The binder covers a surface of a Streptomyces DNA primase/polymerase bifunctional N-terminal domain-containing protein, a patch made of helices, strands and glycine-rich loop. The binder itself is a 63-residue miniprotein with two helices.

Target: MTSTLLPRTHPGCAWLTETLLDPSPAYAGWQRERLAPVPSTGIWRVVEAPLYPSIDALCVLRMSGNAGPVLGSSDARRAWWLVAAGTATLLADVPGAVVHPGGWVLDCPAPGIGAGGRTWLHPPYGTGLLTPARLLREALLDAREMEVMER

Starting design, the first lead: MKLTKEELIEALKQARKDFDEVSKENLEHEKKHGITNKDANRILSSSLDYLFELRVELKKELK

The two are predicted to dock like this:
């Protein structure tokens, strides 16, 4: 019950697809409440990182008003962060991180829906806010230190 | 309610297990029936919110 908007009226879906020549495949998947292919061809890139360090980092980023979209999968133990295209390489040396190139296809559900084992940990709201790569780097490195302290 | 550091760590471990279990059940339901479980989607969102709450409280206790 968390999302009652049709995908074509959801501002997050509109934002995710705004740079695509043909958004129809994305909307087709979302209308069936399944994963949809969204190429990273515009202003954002995908940085993949371990799930639970990402949840910890997200907690901190939300508190400072800096959280942008991040998708998570418990099954994969991974999260996929959207960052500005020119900044993604700042995360290349973060343990467990994978910086995906432009054009990489993010398979994602509509905001508010879980599908294919994936759910938005922090959905795109249509505002265009992206997680600043420098803050994400710091937050992920801090989350790793915090994990050690839990033991 | 105020939990000790040790109680927060255990609650967090349990909350992670609960999030994993709901995620697994939703995925298995989708594979078996070809459709998502709408109740599980709502439970996932609530489980994530609880994880955030526990993480905030644990950070306070670790300083």
């Amino acid at each position: 019950m968390t999302s009652t908007l049709l995908p074509r009226t959801h501002p997050g879906c509109a934002w995710l697809t705004e740079t695509l020549l043909d958004p129809s495949p994305a909307y087709a998947g979302w209308q069936r409440e399944r994963l949809a292919p969204v190429p990273s061809t515009g202003i954002w890139r995908v940085v993949e990182a371990p799930l639970y360090p990402s949840i910890d980092a997200l907690c901190v980023l939300r508190m400072s008003g800096n959280a942008g979209p991040v998708l998570g999968s418990s099954d994969a133990r991974r999260a996929w962060w959207l960052v500005a295209a020119g900044t993604a390489t700042l995360l290349a040396d973060v343990p467990g991180a994978v910086v995906h190139p432009g054009g990489w296809v993010l398979d994602c559900p509509a905001p508010g829906i879980g599908a294919g084992g994936r759910t938005w940990l922090h959905p795109p709201y249509g505002t265009g806010l992206l997680t600043p790569a420098r803050l994400l780097r710091e937050a992920l490195l801090d989350a790793r230190e915090m994990e050690v302290m839990e033991r | 309610m105020k939990l000790t550091k040790e109680e927060l760590i255990e609650a967090l471990k349990q909350a992670r297990k609960d999030f994993d279990e709901v995620s697994k059940e939703n995925l298995e339901h989708e594979k078996k029936h070809g459709i998502t479980n709408k109740d599980a989607n709502r439970i996932l969102s609530s489980s994530l919110d609880y994880l955030f709450e526990l993480r905030v409280e644990l950070k306070k206790e670790l300083k």

All structures and outcomes here come from computer prediction, not from experiments. Residues belong to the binder unless labelled as the target's.

## Design 1

Q: Would you estimate that F19Y strengthens, weakens or preserves binding?

A: Weakens, by this estimate. In helix 1, both rings rest against target S74, so the added hydroxyl finds no new partner. In the binder's loop, T36 loses its hydrogen bond to target E33, though the link is unclear.

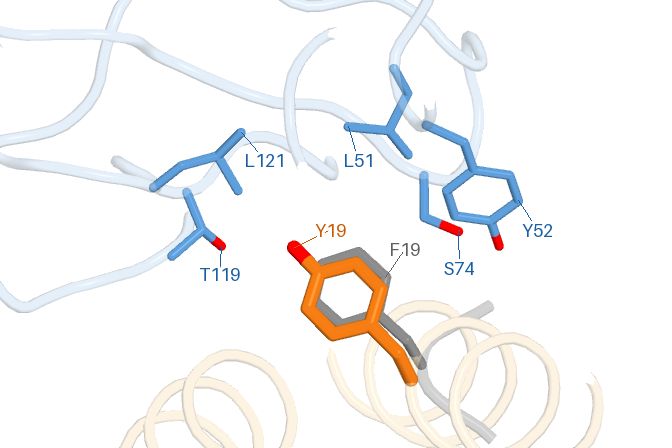
F19Y near target Y52 and S74, with the old side chain gray, the new one orange and target residues blue. Here and below, any dashes link polar atoms that lie close in one sampled model; the text counts only contacts that most of the models share.

## Design 2

Q: Should L27F+L48T+V56T+L62K go into affinity maturation?

A: No; it seems to undermine predicted binding severely. The variant cannot be placed reliably. In the lead, helix 2 sets L48 against target I55 and L121, and L62 against target M146 and M149. Polar replacements plausibly spoil that hydrophobic packing, but no single mutation can be blamed.

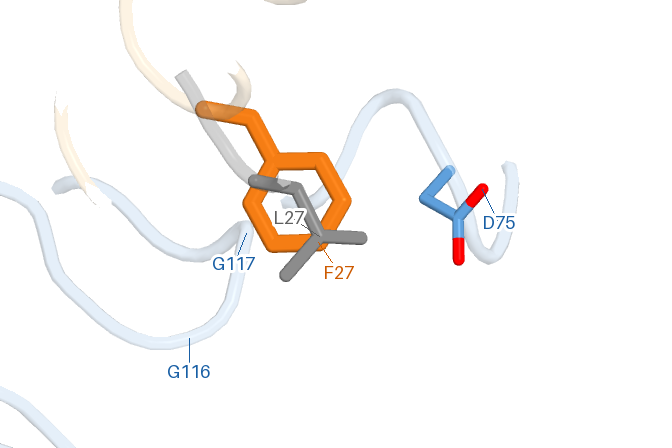
L27F beside target D75, G116 and G117.

## Design 3

Q: Is I9K+E30R+R42V+L62W an improvement or a regression over the current lead?

A: A large predicted regression, with no dependable binding position. E30 in helix 1 had hydrogen-bonded to the backbone of target G116, a role arginine may not fill. Tryptophan could also crowd the target methionines beside position 62.

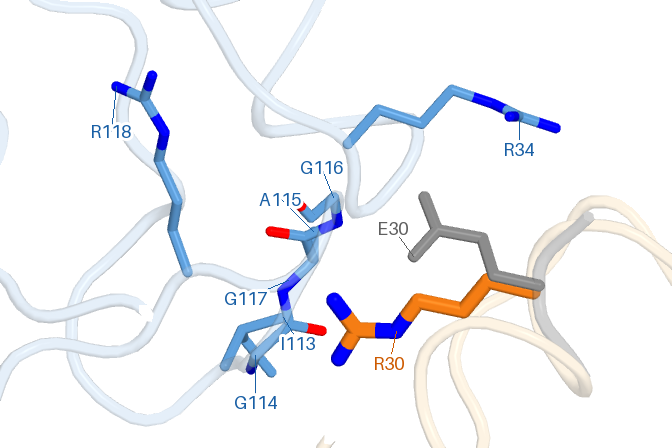
E30R near target A115 and G116, with the variant laid onto the earlier design's pose.

## Design 4

Q: What is your best estimate of how R16E+F19K+L27A+E30Q affects binding?

A: It weakens it greatly, by this estimate, and the complex becomes uncertain. All these mutations alter contacts of helix 1. R16 had formed a salt bridge with target E150, so a glutamate there may be repelled, though its share of the loss is unknown.

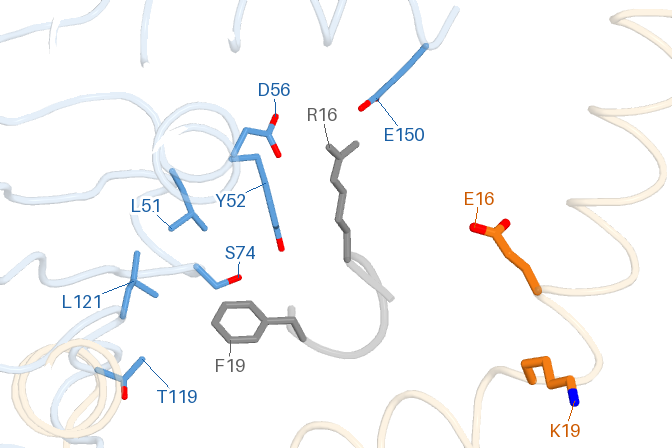
R16E and F19K near target Y52, S74 and E150, overlaid on the earlier design's pose.

## Design 5

Q: Is R16M+S23T worth carrying forward?

A: No; it seems to lower predicted affinity. R16 packed against target Y52, made a backbone hydrogen bond with it and paired with target E150. Uncharged methionine only grazes target Y52 and I55. That loss probably outweighs the closer fit of T23 against target S74.

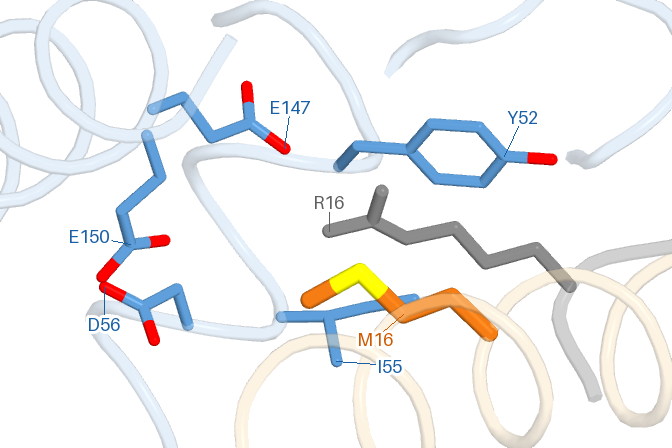
R16M near target Y52, I55 and E150.

## Design 6

Q: Does N41D+K59R improve on the current lead or fall behind it?

A: It is a predicted improvement and becomes the lead. In helix 2, D41 keeps the hydrogen bond to the backbone of target G114 and adds packing against target I113. R59 still lies against target V60 and M146, and now forms a salt bridge with target D142, perhaps through arginine's longer reach. Either mutation, or both, could be responsible.

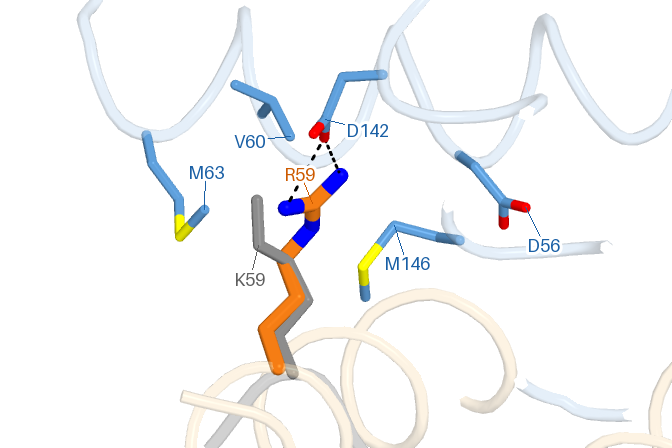
K59R near target V60, D142 and M146.

## Design 7

Q: Do you expect S23G to strengthen, weaken or preserve binding?

A: The prediction is that it weakens it. Both residues only brush target S74, but nearby D20 loses its hydrogen bond to that serine, and added packing elsewhere does not compensate. Glycine may loosen helix 1.

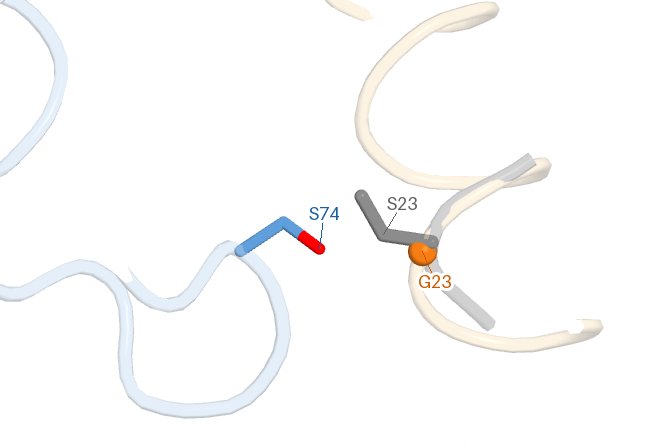
S23G beside target S74.

## Design 8

Q: Should R16H+L27M+K38I+L48K advance?

A: No; predicted binding seems to collapse, leaving no trustworthy arrangement. The lead has salt bridges from R16 to target D56 and E150, and from K38 to target E33. Removing those charges while putting lysine against target I55 and L121 offers several possible causes.

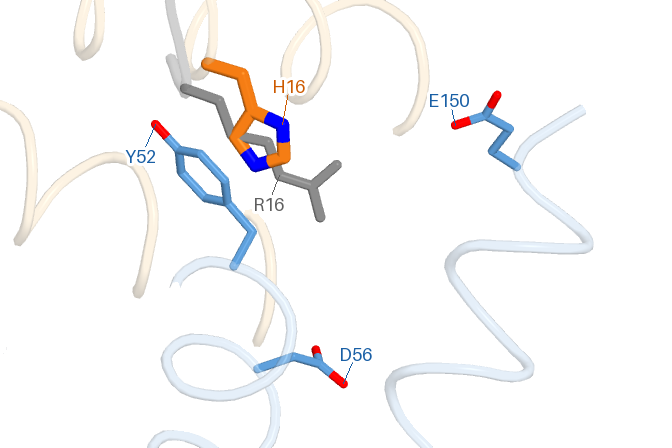
R16H near target Y52, D56 and E150.

## Design 9

Q: For binding, is L27K a step forward or back?

A: A step back, as modelled. Leucine in helix 1 lay against target D75 and G116. Lysine forms a salt bridge with target D75 and trades target G116 for G117. An exposed charge pair may not repay the loss of leucine's fit.

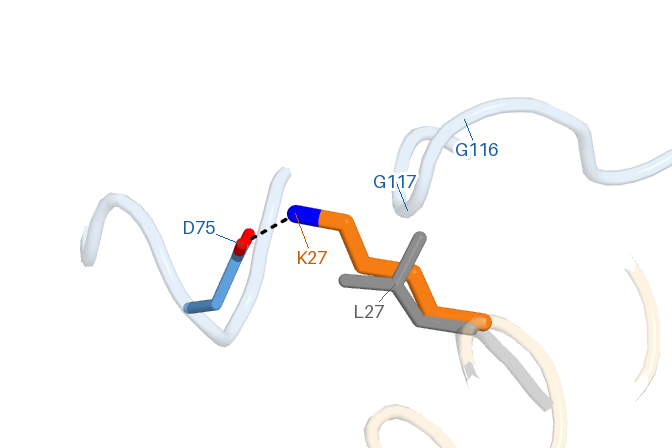
L27K beside target D75, G116 and G117.

## Design 10

Q: How would you estimate the effect of L44F on binding?

A: It weakens it, by this estimate. Either side chain in helix 2 rests on target T119, and F19 even gains packing against target Y52 and I55. The contacts do not explain the decline.

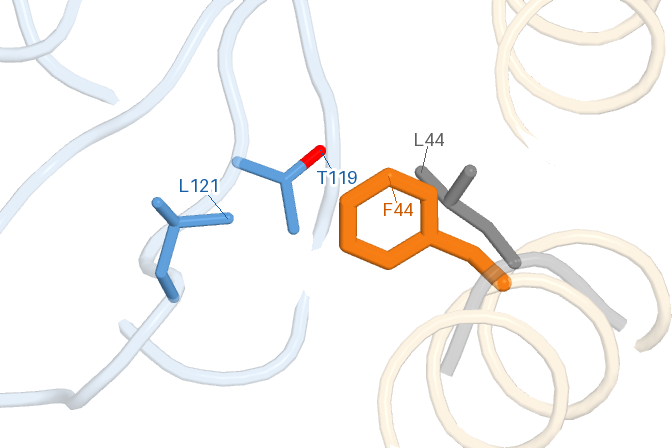
L44F near target T119 and L121.

## Design 11

Q: Does D20E+T36V+D41N+V56A belong in the next round?

A: No; it seems to reduce predicted affinity. The longer E20 pairs with target R77 but loses the hydrogen bond to target S74, which S23 picks up. V36 cannot hydrogen-bond to target E33, N41 gives up target I113, and R16 loses its bridge to target E150. These losses may add up.

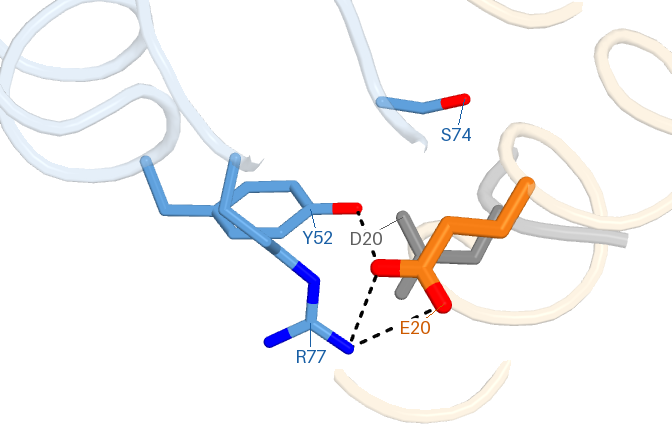
D20E near target Y52, S74 and R77.

## Design 12

Q: Is S23G+S45A+R55Q+V56A an improvement or a regression?

A: A predicted improvement, and the new lead. In helix 2, Q55 stays against target D56 and C59 but gives up arginine's salt bridges to target D56 and E150. Positions 45 and 56 have little or no target contact, although alanine generally favors helices. F19, L51 and L58 gain packing against target Y52, I55 and M146, respectively, suggesting a snugger fit. Since S23G alone was unfavorable, the benefit probably lies among the other mutations.

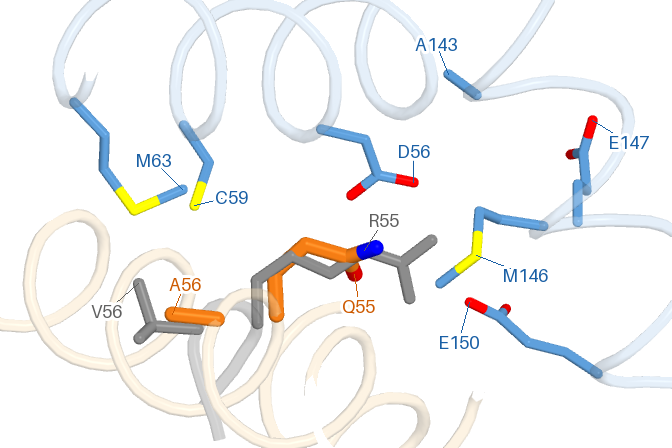
R55Q and V56A near target D56, C59, M63 and E150.

## Design 13

Q: Would L27K+T36V strengthen, weaken or preserve binding?

A: Preserve it, by this estimate, and the lead stays. K27 again pairs with target D75, while V36 turns a glancing loop contact into packing against target I113 and A115. Valine may offset a cost of lysine, but the lead has also changed since L27K was tried alone.

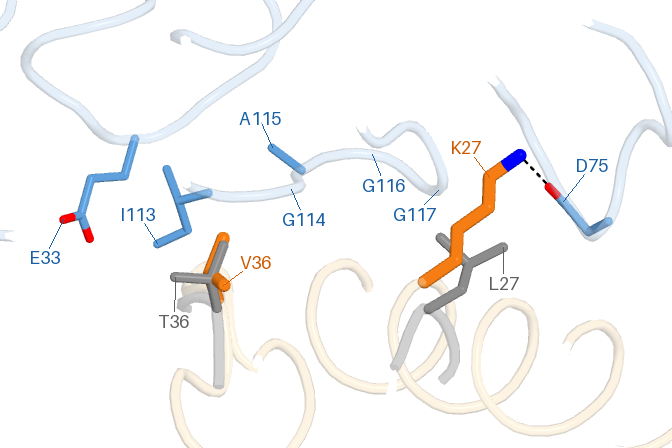
L27K and T36V near target D75, I113, A115 and G116.

## Design 14

Q: Should R16V+F19L+D20S+L48I go into affinity maturation?

A: No; it seems to damage predicted binding badly, and no convincing complex emerges. R16, F19 and D20 all touched target Y52, with salt bridges from R16 to target E150 and from D20 to target R77. Smaller, uncharged replacements probably dismantle this cluster.

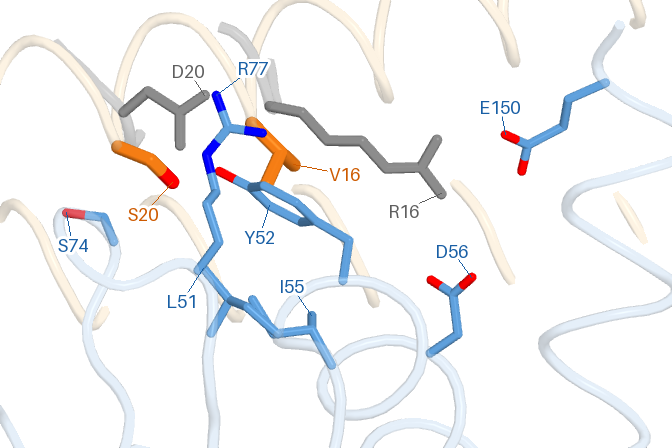
D20S and R16V near target Y52, R77 and E150, overlaid on the earlier design's pose.

## Design 15

Q: Is R16K+L48I+F52H+R59L better or worse than the current lead?

A: Far worse, as predicted, with its placement unresolved. F52 in helix 2 had nestled among target I55, L58, C59 and R62, where polar histidine may fit poorly. Both interface arginines change too, so the cause cannot be isolated.

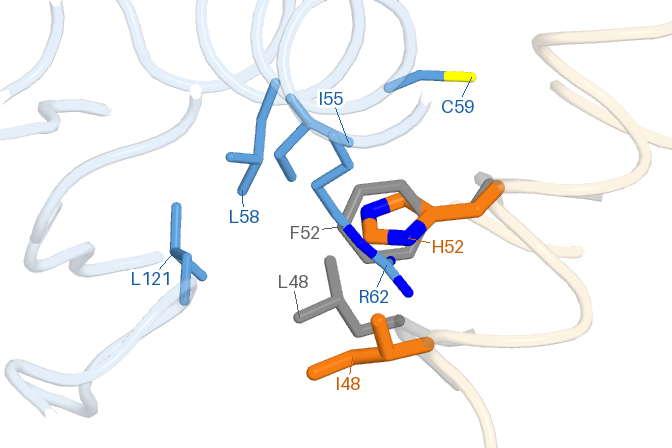
F52H and L48I near target I55, L58, C59 and L121, overlaid on the earlier design's pose.

## Design 16

Q: What effect on binding would you estimate for G23S?

A: It strengthens it, by this estimate, and becomes the lead. Serine still only brushes target S74, but D20 regains its hydrogen bond there and L27 adds packing against target G117, although F19 and L58 shed some contact. This mirrors design 7, suggesting that serine helps by steadying helix 1.

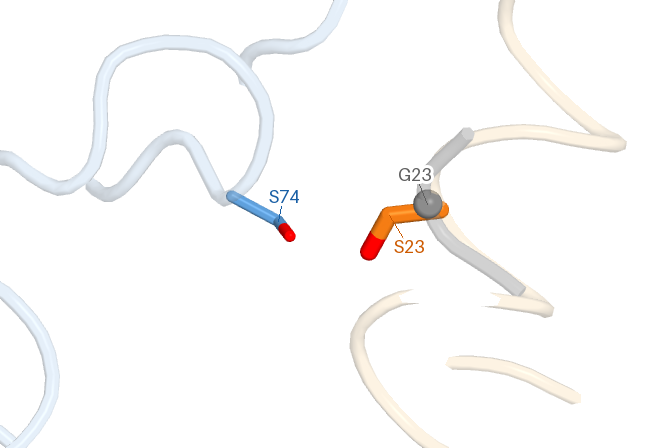
G23S beside target S74.

## What the predictions favor

The best design overall is design 16, which carries N41D+S45A+R55Q+V56A+K59R relative to the start. It is predicted to bind far better than the starting design, and its interface is modelled with confidence.

Final design: MKLTKEELIEALKQARKDFDEVSKENLEHEKKHGITNKDADRILASSLDYLFELQAELRKELK

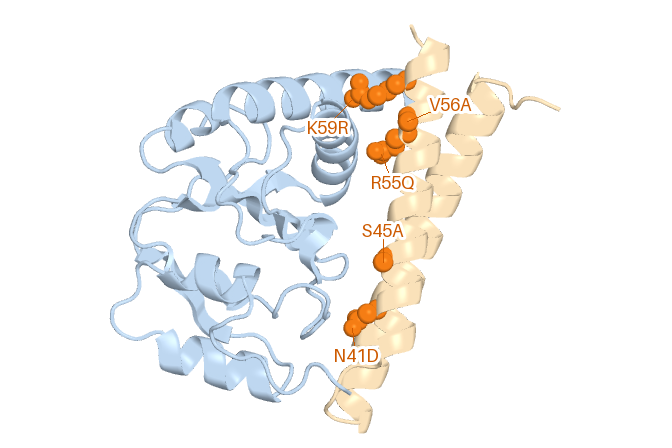
The final complex, with the target pale blue, the binder pale orange and side chains that differ from the start as orange spheres.

On helix 1, the predictions favor R16, F19 and D20 around target Y52, with the charged pair reaching target E150 and R77. Serine does better than glycine at position 23. L27, E30 and, on helix 2, D41 hold the target's glycine-rich loop through packing and backbone hydrogen bonds.

Along helix 2, they favor hydrophobic L48 and F52 around target I55, leucines at 58 and 62 against target M146, and R59 reaching target D56 and D142. Position 55 can do without a charge. Several of these preferences rest on grouped mutations or modelled contacts alone.

The predictions argue against larger side chains at 19 and 44, polar residues on the hydrophobic face, and replacing R16, which happened only in combinations but always accompanied a decline. A new salt bridge, as at position 27, is not enough by itself to improve predicted binding.